User: What chemical problem does this site pose? The target is an HTH LytTR-type domain-containing protein from a Flavobacteriales bacterium, possibly just one domain of it, and the binder is an 85-residue minibinder.

Target sequence: MMVLRAPLVLRTAHGPQLFDARTLLRFDAEDKYARATTTDGRRIVVLHPLSDLEERLCCGERIGDLLFARTHRSCIVALHHVSGMDKLRNLVFDEHPAAPLSKRAWQELADLLGSLRHRRP

Starting binder sequence: DLADELEEIIESMPFGDEYKRFKRRLRRYIRDLRRGRVSRGFLSAISFVMLFLRISMGEDSARYRRIERRLRRIFRGLFRRLRAQ

Predicted starting complex, target first:
Amino acid sequence: MMVLRAPLVLRTAHGPQLFDARTLLRFDAEDKYARATTTDGRRIVVLHPLSDLEERLCCGERIGDLLFARTHRSCIVALHHVSGMDKLRNLVFDEHPAAPLSKRAWQELADLLGSLRHRRP
Amino acid sequence: DLADELEEIIESMPFGDEYKRFKRRLRRYIRDLRRGRVSRGFLSAISFVMLFLRISMGEDSARYRRIERRLRRIFRGLFRRLRAQ
């Protein structure tokens, strides 16, 4: 028995597969398709280009605790899994490789997060 | 229209002087939208506003949820325009 809070069906080489979207960390461009990375580290090629994934994940009405964004031309990131930013302009996850930000996206997020800091003496 | 709604949302937020660079960039995006142009950066900025509000207001806040629904609707409209360009 499987209980899914955010069911999402994606096509794979082995046919359609049901994911819990809460367990999806990021998608990276791979040829004309994408590779999904799960929070437990599995990497699965999905037969969807990033532009289709962006429309499904970023434009749809979803359960409001998930937030996906296309932060780089080659990457969609689950922002709700991000733990920070690093000095090399990457999004940091707990125990996973950092995801790239485009220069523009990095600038915008850095400006916004920099505004959250308390004032320095 | 999308530009007016987004401007209303931004002006309803308690943005102080520490956010002035970000606010200036959002106003530039809104101006471009009124001229019929949508950039990839605009979509990213909307997503980052949602993240910021989630952190500052709490994801379970009724106020946040209401604003989030409006921002997602705006995002969808902007996405469709970007694809049409």
């Amino acid at each position: 028995m499987m209980v899914l809070r955010a069911p999402l069906v994606l096509r794979t080489a082995h046919g359609p597969q049901l994911f819990d979207a809460r367990t999806l960390l990021r998608f990276d461009a791979e040829d004309k398709y994408a590779r999904a990375t799960t929070t437990d580290g599995r990497r699965i090629v999905v037969l969807h280009p990033l532009s289709d994934l962006e429309e499904r994940l970023c434009c749809g009405e979803r359960i409001g605790d998930l937030l996906f964004a296309r932060t780089h031309r080659s990457c969609i990131v689950a922002l709700h899994h991000v733990s920070g930013m690093d000095k090399l302009r990457n999004l940091v996850f707990d125990e996973h490789p950092a995801a790239p930000l485009s220069k523009r996206a990095w600038q915008e997020l850095a400006d916004l997060l920099g505004s959250l800091r308390h004032r320095r003496p | 229209d999308l530009a007016d709604e987004l401007e209303e949302i931004i002006e309803s937020m308690p943005f102080g002087d520490e956010y002035k660079r970000f606010k200036r960039r959002l106003r530039r995006y809104i101006r471009d939208l009124r001229r019929g142009r949508v950039s990839r950066g605009f979509l990213s900025a909307i997503s980052f506003v949602m993240l910021f509000l989630r952190i500052s207001m709490g994801e379970d806040s009724a106020r946040y949820r209401r604003i989030e629904r409006r921002l997602r609707r705006i995002f969808r409209g902007l996405f469709r325009r970007l694809r049409a360009q």

Advisor: The binder has to cover oily side chains while accommodating the charges beside them. The target offers leucines, including L67, L79, L109 and L112, among acidic residues such as E54, E55, D65, E108 and D111, with exposed loop backbone nearby. Every structure here, like every gain, loss or tie, is a computational estimate rather than a measurement.

User: Is predicted binding lower or higher after S44T, in the binder's third helix?

Advisor: Much higher. Serine only grazes target R70, A105 and E108, whereas threonine hydrogen-bonds to the backbone of R70. Its extra methyl group may hold the hydroxyl in a useful orientation. This design becomes the parent sequence, the one that new edits are made on and compared with.

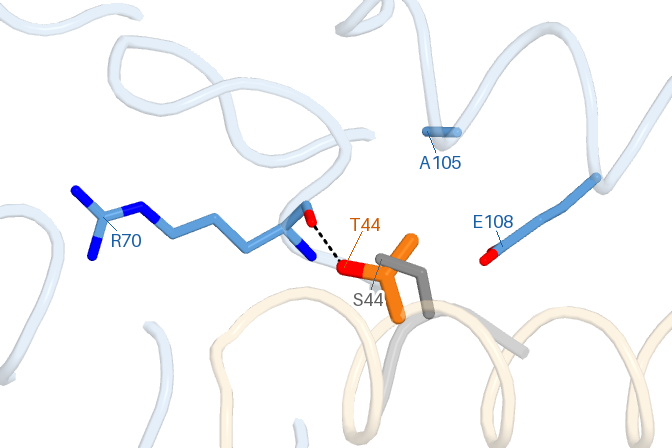
S44T near target R70, A105 and E108, with the old side chain gray, the new one orange and target residues blue. The close-ups each come from a single predicted structure, whose polar contacts are dashed; the discussion ignores those that don't recur across predictions.

User: If F22L were made in the second helix, would binding suffer?

Advisor: Yes, it is predicted to suffer. Phenylalanine rests against target E108 and L112, while leucine reaches only L112. The broad ring probably covers this surface more fully, and F22 stays.

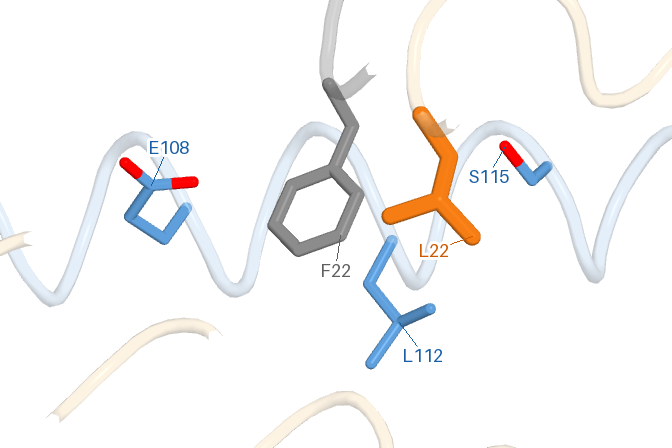
F22L beside target E108, L112 and S115.

User: Up, down or flat: binding after R54Y, in the third helix?

Advisor: Down, by the prediction. Arginine hydrogen-bonds to the backbone of target D65 and lies against L67. Tyrosine finds no lasting contact, which suggests that a rigid ring cannot copy arginine's flexible reach into this loop.

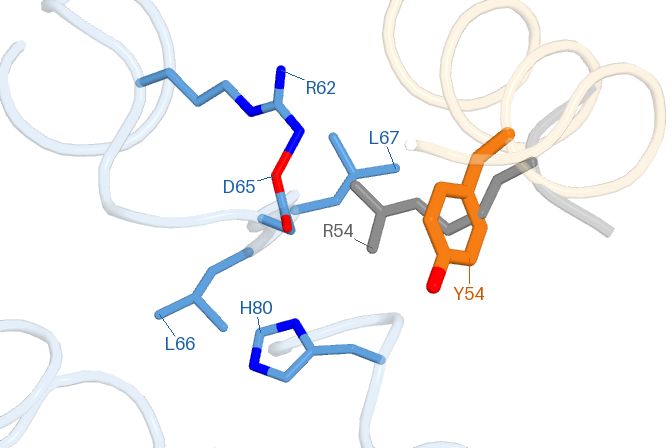
R54Y with target D65, L66 and L67.

User: What is the net effect of altering the parent sequence with L51E, in the same helix?

Advisor: A large predicted loss. Glutamate still meets target L67 and L79, as leucine does, but burying a charge against two leucines is likely to be costly. Binder R54 also loses its hold on target D65 and L67.

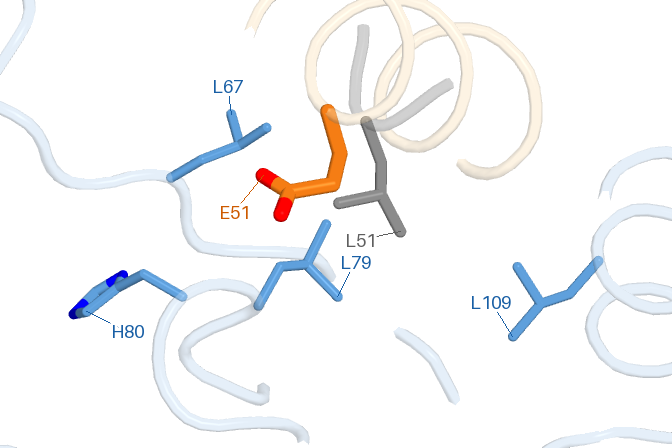
L51E facing target L67, L79 and L109.

User: Would V49S, also in the third helix, make the binder worse or better?

Advisor: Better, as modelled. Both valine and serine merely brush target L112. Binder T44 trades its backbone hydrogen bond for contact with target A105, and binder F22 leaves target E108, none of which clearly explains the gain. V49S joins S44T in the parent sequence.

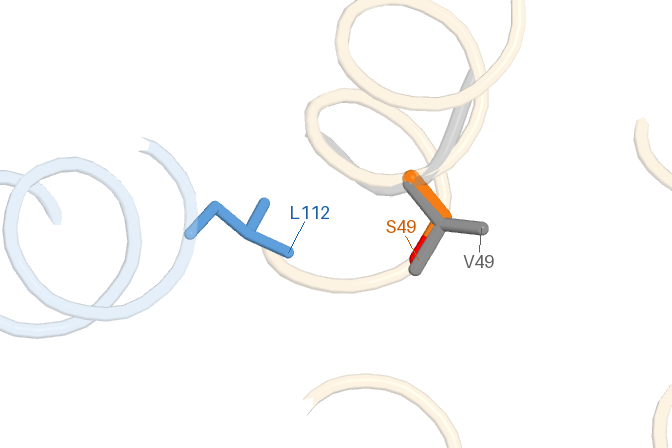
V49S near target L112.

User: Compared with this parent sequence, does the R54Y version have improved binding?

Advisor: No, computed binding declines sharply. Tyrosine again gives up the backbone bond to target D65 and the contact with L67, and the salt bridge from binder E59 to target R62 disappears. Removing arginine's positive charge from beside target R62 evidently does not compensate.

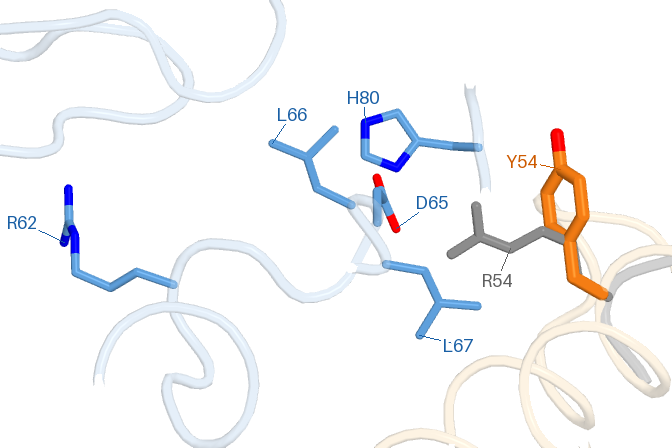
R54Y with target R62, D65 and L67.

User: Is binding lower or higher after Y19Q/A45I, in a loop and the third helix respectively?

Advisor: Far higher in the prediction. Tyrosine has no stable contact in the parent sequence, but glutamine lies against target L112 and hydrogen-bonds to its backbone. Isoleucine presses on target E108, which alanine scarcely reaches. Binder E18 also gains hydrogen bonds to the side chain and backbone of target S115. Either edit or both could be responsible, and both enter the parent sequence.

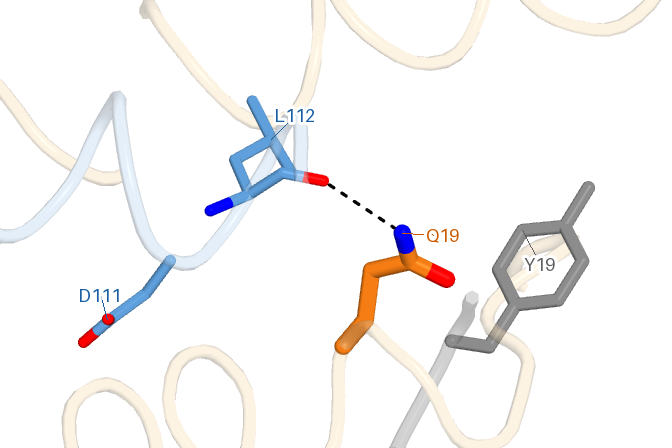
Y19Q near target D111 and L112, with the old binder laid onto the new pose.

User: If Q19L/E68Y were made, the latter in the fourth helix, would binding suffer?

Advisor: Yes, a severe drop is expected. Leucine touches target L112 and S115, but the backbone bond to L112 goes, as do binder E18's bonds to S115. Tyrosine replaces glutamate's salt bridge to target R62 with bonds to the backbone of G64 and L66. Those new bonds apparently fall short, though the blame cannot be divided between the edits.

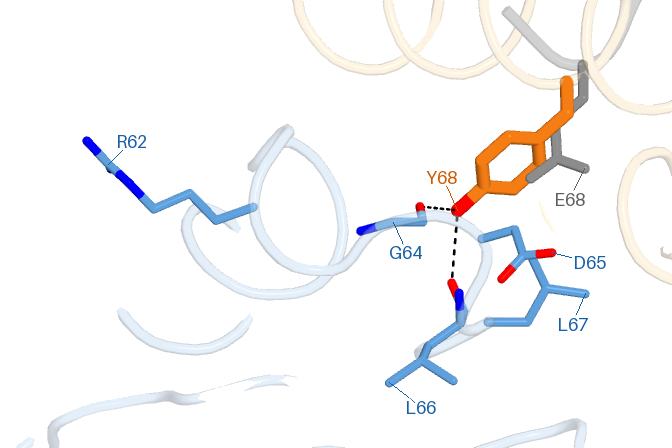
E68Y beside target R62, G64, D65 and L66.

User: Up, down or flat after R54I/E68P?

Advisor: Far down, as computed, and the binder shifts position. Arginine here contacts target R62, D65 and L67 and bonds to the backbone of D65 and L66, while isoleucine only skims L67. Proline loses the salt bridge to target R62 and may also distort the fourth helix. Either edit could do the damage.

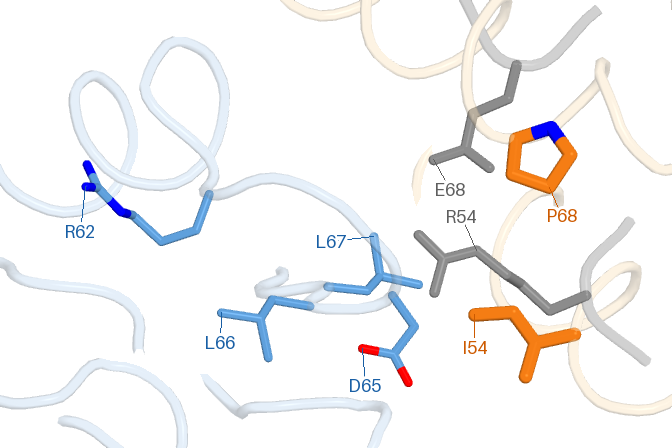
R54I/E68P with target R62, D65, L66 and L67.

User: What is the net effect of T44S/M50R, both in the third helix?

Advisor: A heavy predicted loss. Serine hydrogen-bonds to target E108 in place of threonine's bond to the R70 backbone. Arginine keeps methionine's contact with target L67 but brings a charge to that oily side chain. Binder E18 also lets go of target S115. This design cannot separate the two edits.

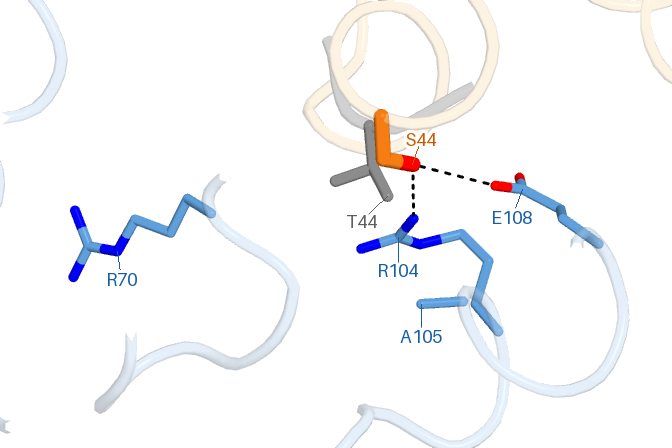
T44S among target R70, A105 and E108.

User: Would L51I make the binder worse or better?

Advisor: Much worse, according to the prediction. Isoleucine touches the same target L67 and L79, yet binder R54 loses its bond to the target L66 backbone, and binder E18 and F22 each lose a contact. Since the edit preserves size and hydrophobicity, shape probably matters: branching nearer the backbone may disturb the fit.

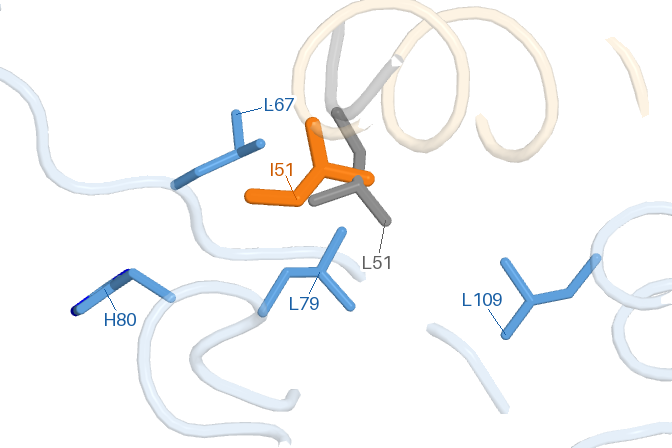
L51I facing target L67, L79 and L109.

User: Does the F79H version, edited in the fourth helix, improve on the parent sequence?

Advisor: No, modelled binding declines. Phenylalanine spans target E54, E55 and C59, while histidine keeps only the latter two, and binder E18's bonds to target S115 vanish. Despite the acidic neighbors, the larger nonpolar ring seems to suit this patch, perhaps by covering the glutamates' carbon stems.

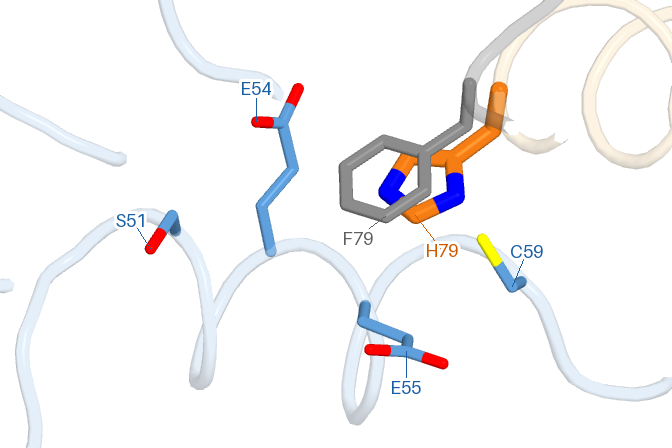
F79H against target E54, E55 and C59.

User: Is binding lower or higher after R25Q, in the second helix?

Advisor: Predicted binding is much lower. Arginine lies along target E108 and forms a salt bridge with D111. Glutamine keeps the E108 contact and adds a hydrogen bond there, but loses the bridge. Binder E18 and Q19 also lose their hydrogen bonds to the target, so the positive charge may help seat this whole edge.

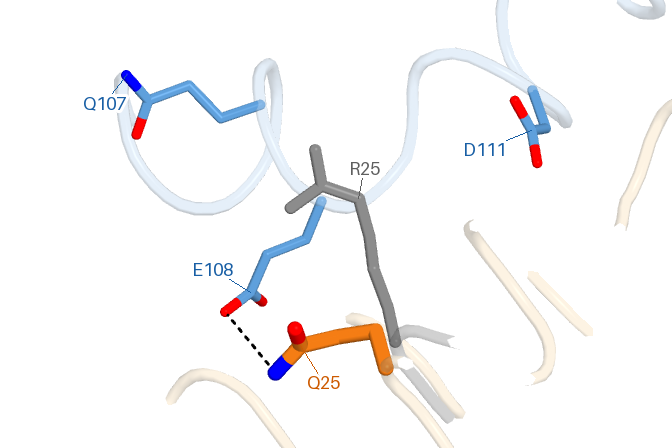
R25Q beside target Q107, E108 and D111.

User: If R54Y were made on the current parent sequence, would binding suffer?

Advisor: Yes, the prediction again has it suffering. Arginine's contacts with target R62, D65, L66 and L67 shrink to a faint touch on D65, and binder R72 loses target G60 and E61. Tyrosine thus fares worse in each background tested.

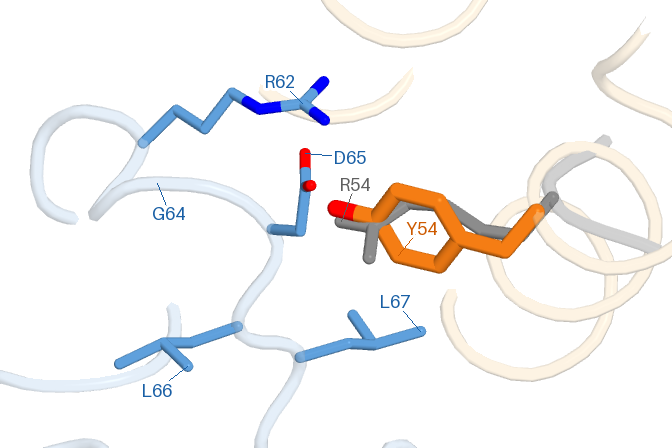
R54Y with target R62, D65, L66 and L67.

User: Up, down or flat after F22M/F79I?

Advisor: Steeply down in the model. Binder F22 covers target E108, D111 and L112, whereas methionine hardly reaches L112. Isoleucine keeps target E54 and E55 but loses C59. New salt bridges from binder R25 and R80 to target E108 and E55 do not rescue the design. Each edit's share is unknown, but the result agrees with the single edits favoring phenylalanine at both positions.

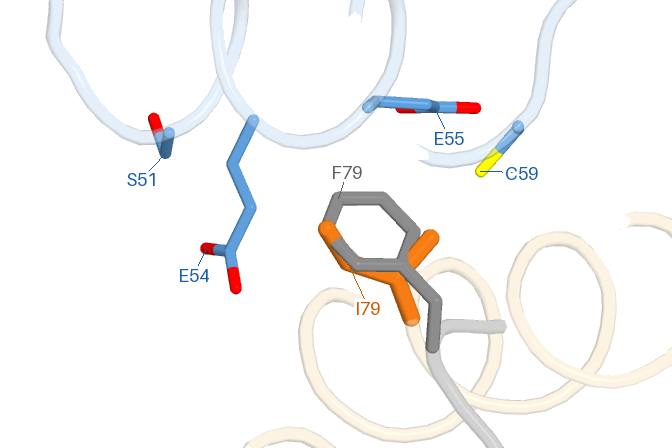
F79I against target E54, E55 and C59.

User: What is the net effect of R25Y?

Advisor: A predicted loss. Tyrosine preserves the contact with target E108 but, like glutamine, cannot form a salt bridge with D111. Binder Q19 also moves from target L112 to S115. Both neutral replacements point to the value of arginine's charge.

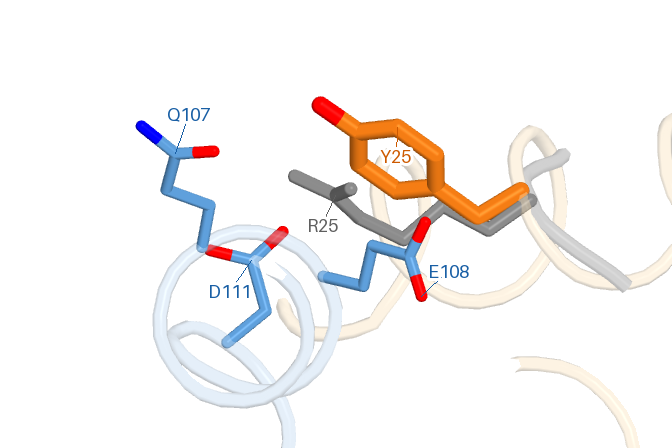
R25Y beside target Q107, E108 and D111.

User: Would M50R alone make the binder worse or better?

Advisor: Far worse, by computation. Arginine touches target L67 as methionine does, but binder R54, one helical turn away, loses L67 and its bond to the target L66 backbone. The neighboring arginines may repel or crowd each other. This edit could therefore account for the T44S/M50R result without any help from serine.

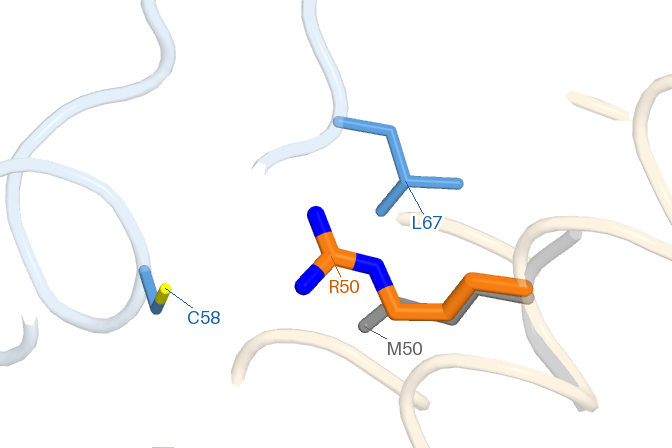
M50R near target C58 and L67.

User: Does the R72L version, edited in the fourth helix, bind better than the parent sequence?

Advisor: No, a large decline is predicted. Arginine bonds to the backbone of target G60 and L66 and rests on E61 and R62. Leucine, whose side chain cannot donate hydrogen bonds, retains only R62. Binder R76 picks up the bond to G60, apparently without making up the difference.

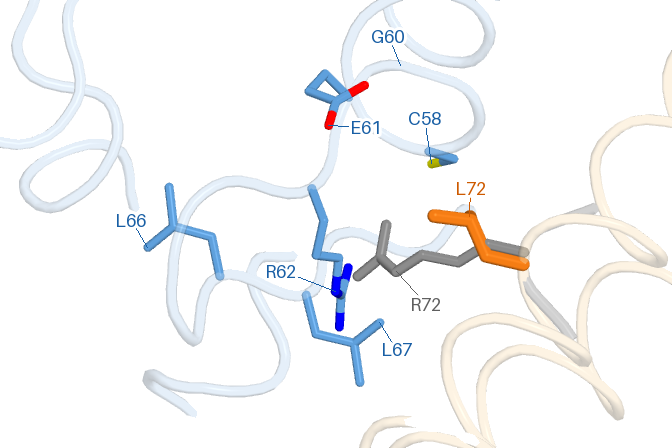
R72L with target G60, E61, R62 and L66.

User: Is binding lower or higher after R40V/L51Q, both in the third helix?

Advisor: Much lower in the prediction, and the binder cannot be placed reliably, so its new contacts are unknown. Valine cannot reproduce arginine's salt bridge with target E54, and glutamine puts a polar group where leucine meets target L67 and L79. Either could contribute, and the parent sequence stays unchanged.

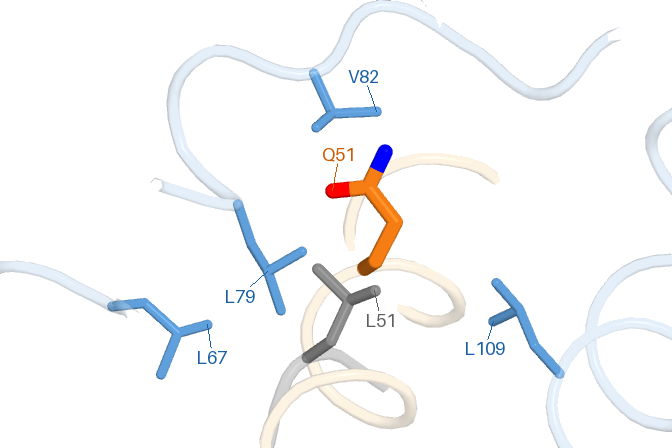
L51Q with target L67, L79 and L109.

User: Which design comes out best overall?

Advisor: The one carrying Y19Q/S44T/A45I/V49S. It is predicted to bind far better than the starting design, and its interface is modelled with confidence.

Final binder sequence: DLADELEEIIESMPFGDEQKRFKRRLRRYIRDLRRGRVSRGFLTIISFSMLFLRISMGEDSARYRRIERRLRRIFRGLFRRLRAQ

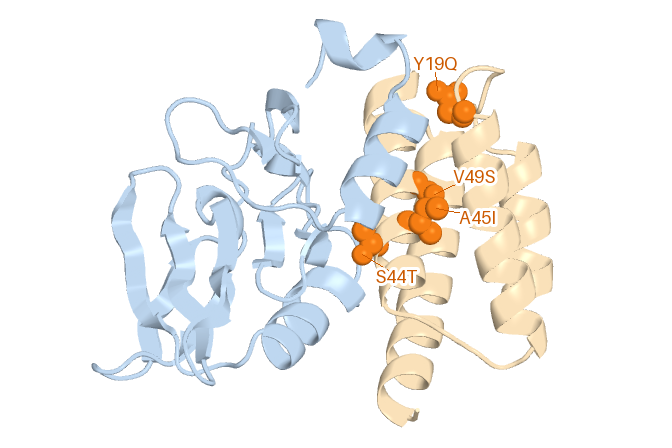
The whole final complex, with the target pale blue, the binder pale orange and the side chains that differ from the start as orange spheres.

User: What does this target want from a binder?

Advisor: The predictions favor a closely fitted nonpolar center, with binder L51 on target L67 and L79, and binder M50 on L67. Binder F48 and F52 extend that center toward target L109 and L112, though neither is tested by an edit. On the flanks, phenylalanine is preferred at binder position 22, over target L112, and at 79, over target E54, E55 and C59.

Around the center, the predictions favor polar groups that reach specific partners, often backbone atoms. Binder R54 and R72 grip the target loop running from G60 to L67, and binder R25 pairs with target D111. Threonine is favored at binder position 44, near the target R70 backbone, and serine at 49, for unclear reasons. Binder Q19 and I45, meeting target L112 and E108, are supported only as a pair.

The edits to avoid are those that put a charge at binder position 50 or 51, swap leucine 51 for isoleucine, shrink or remove the rings at 22 and 79, or trade the arginines at 25, 54 and 72 for neutral side chains. Touching the same target residues is not enough, since predicted binding also appears to depend on shape and on leaving neighboring hydrogen bonds intact.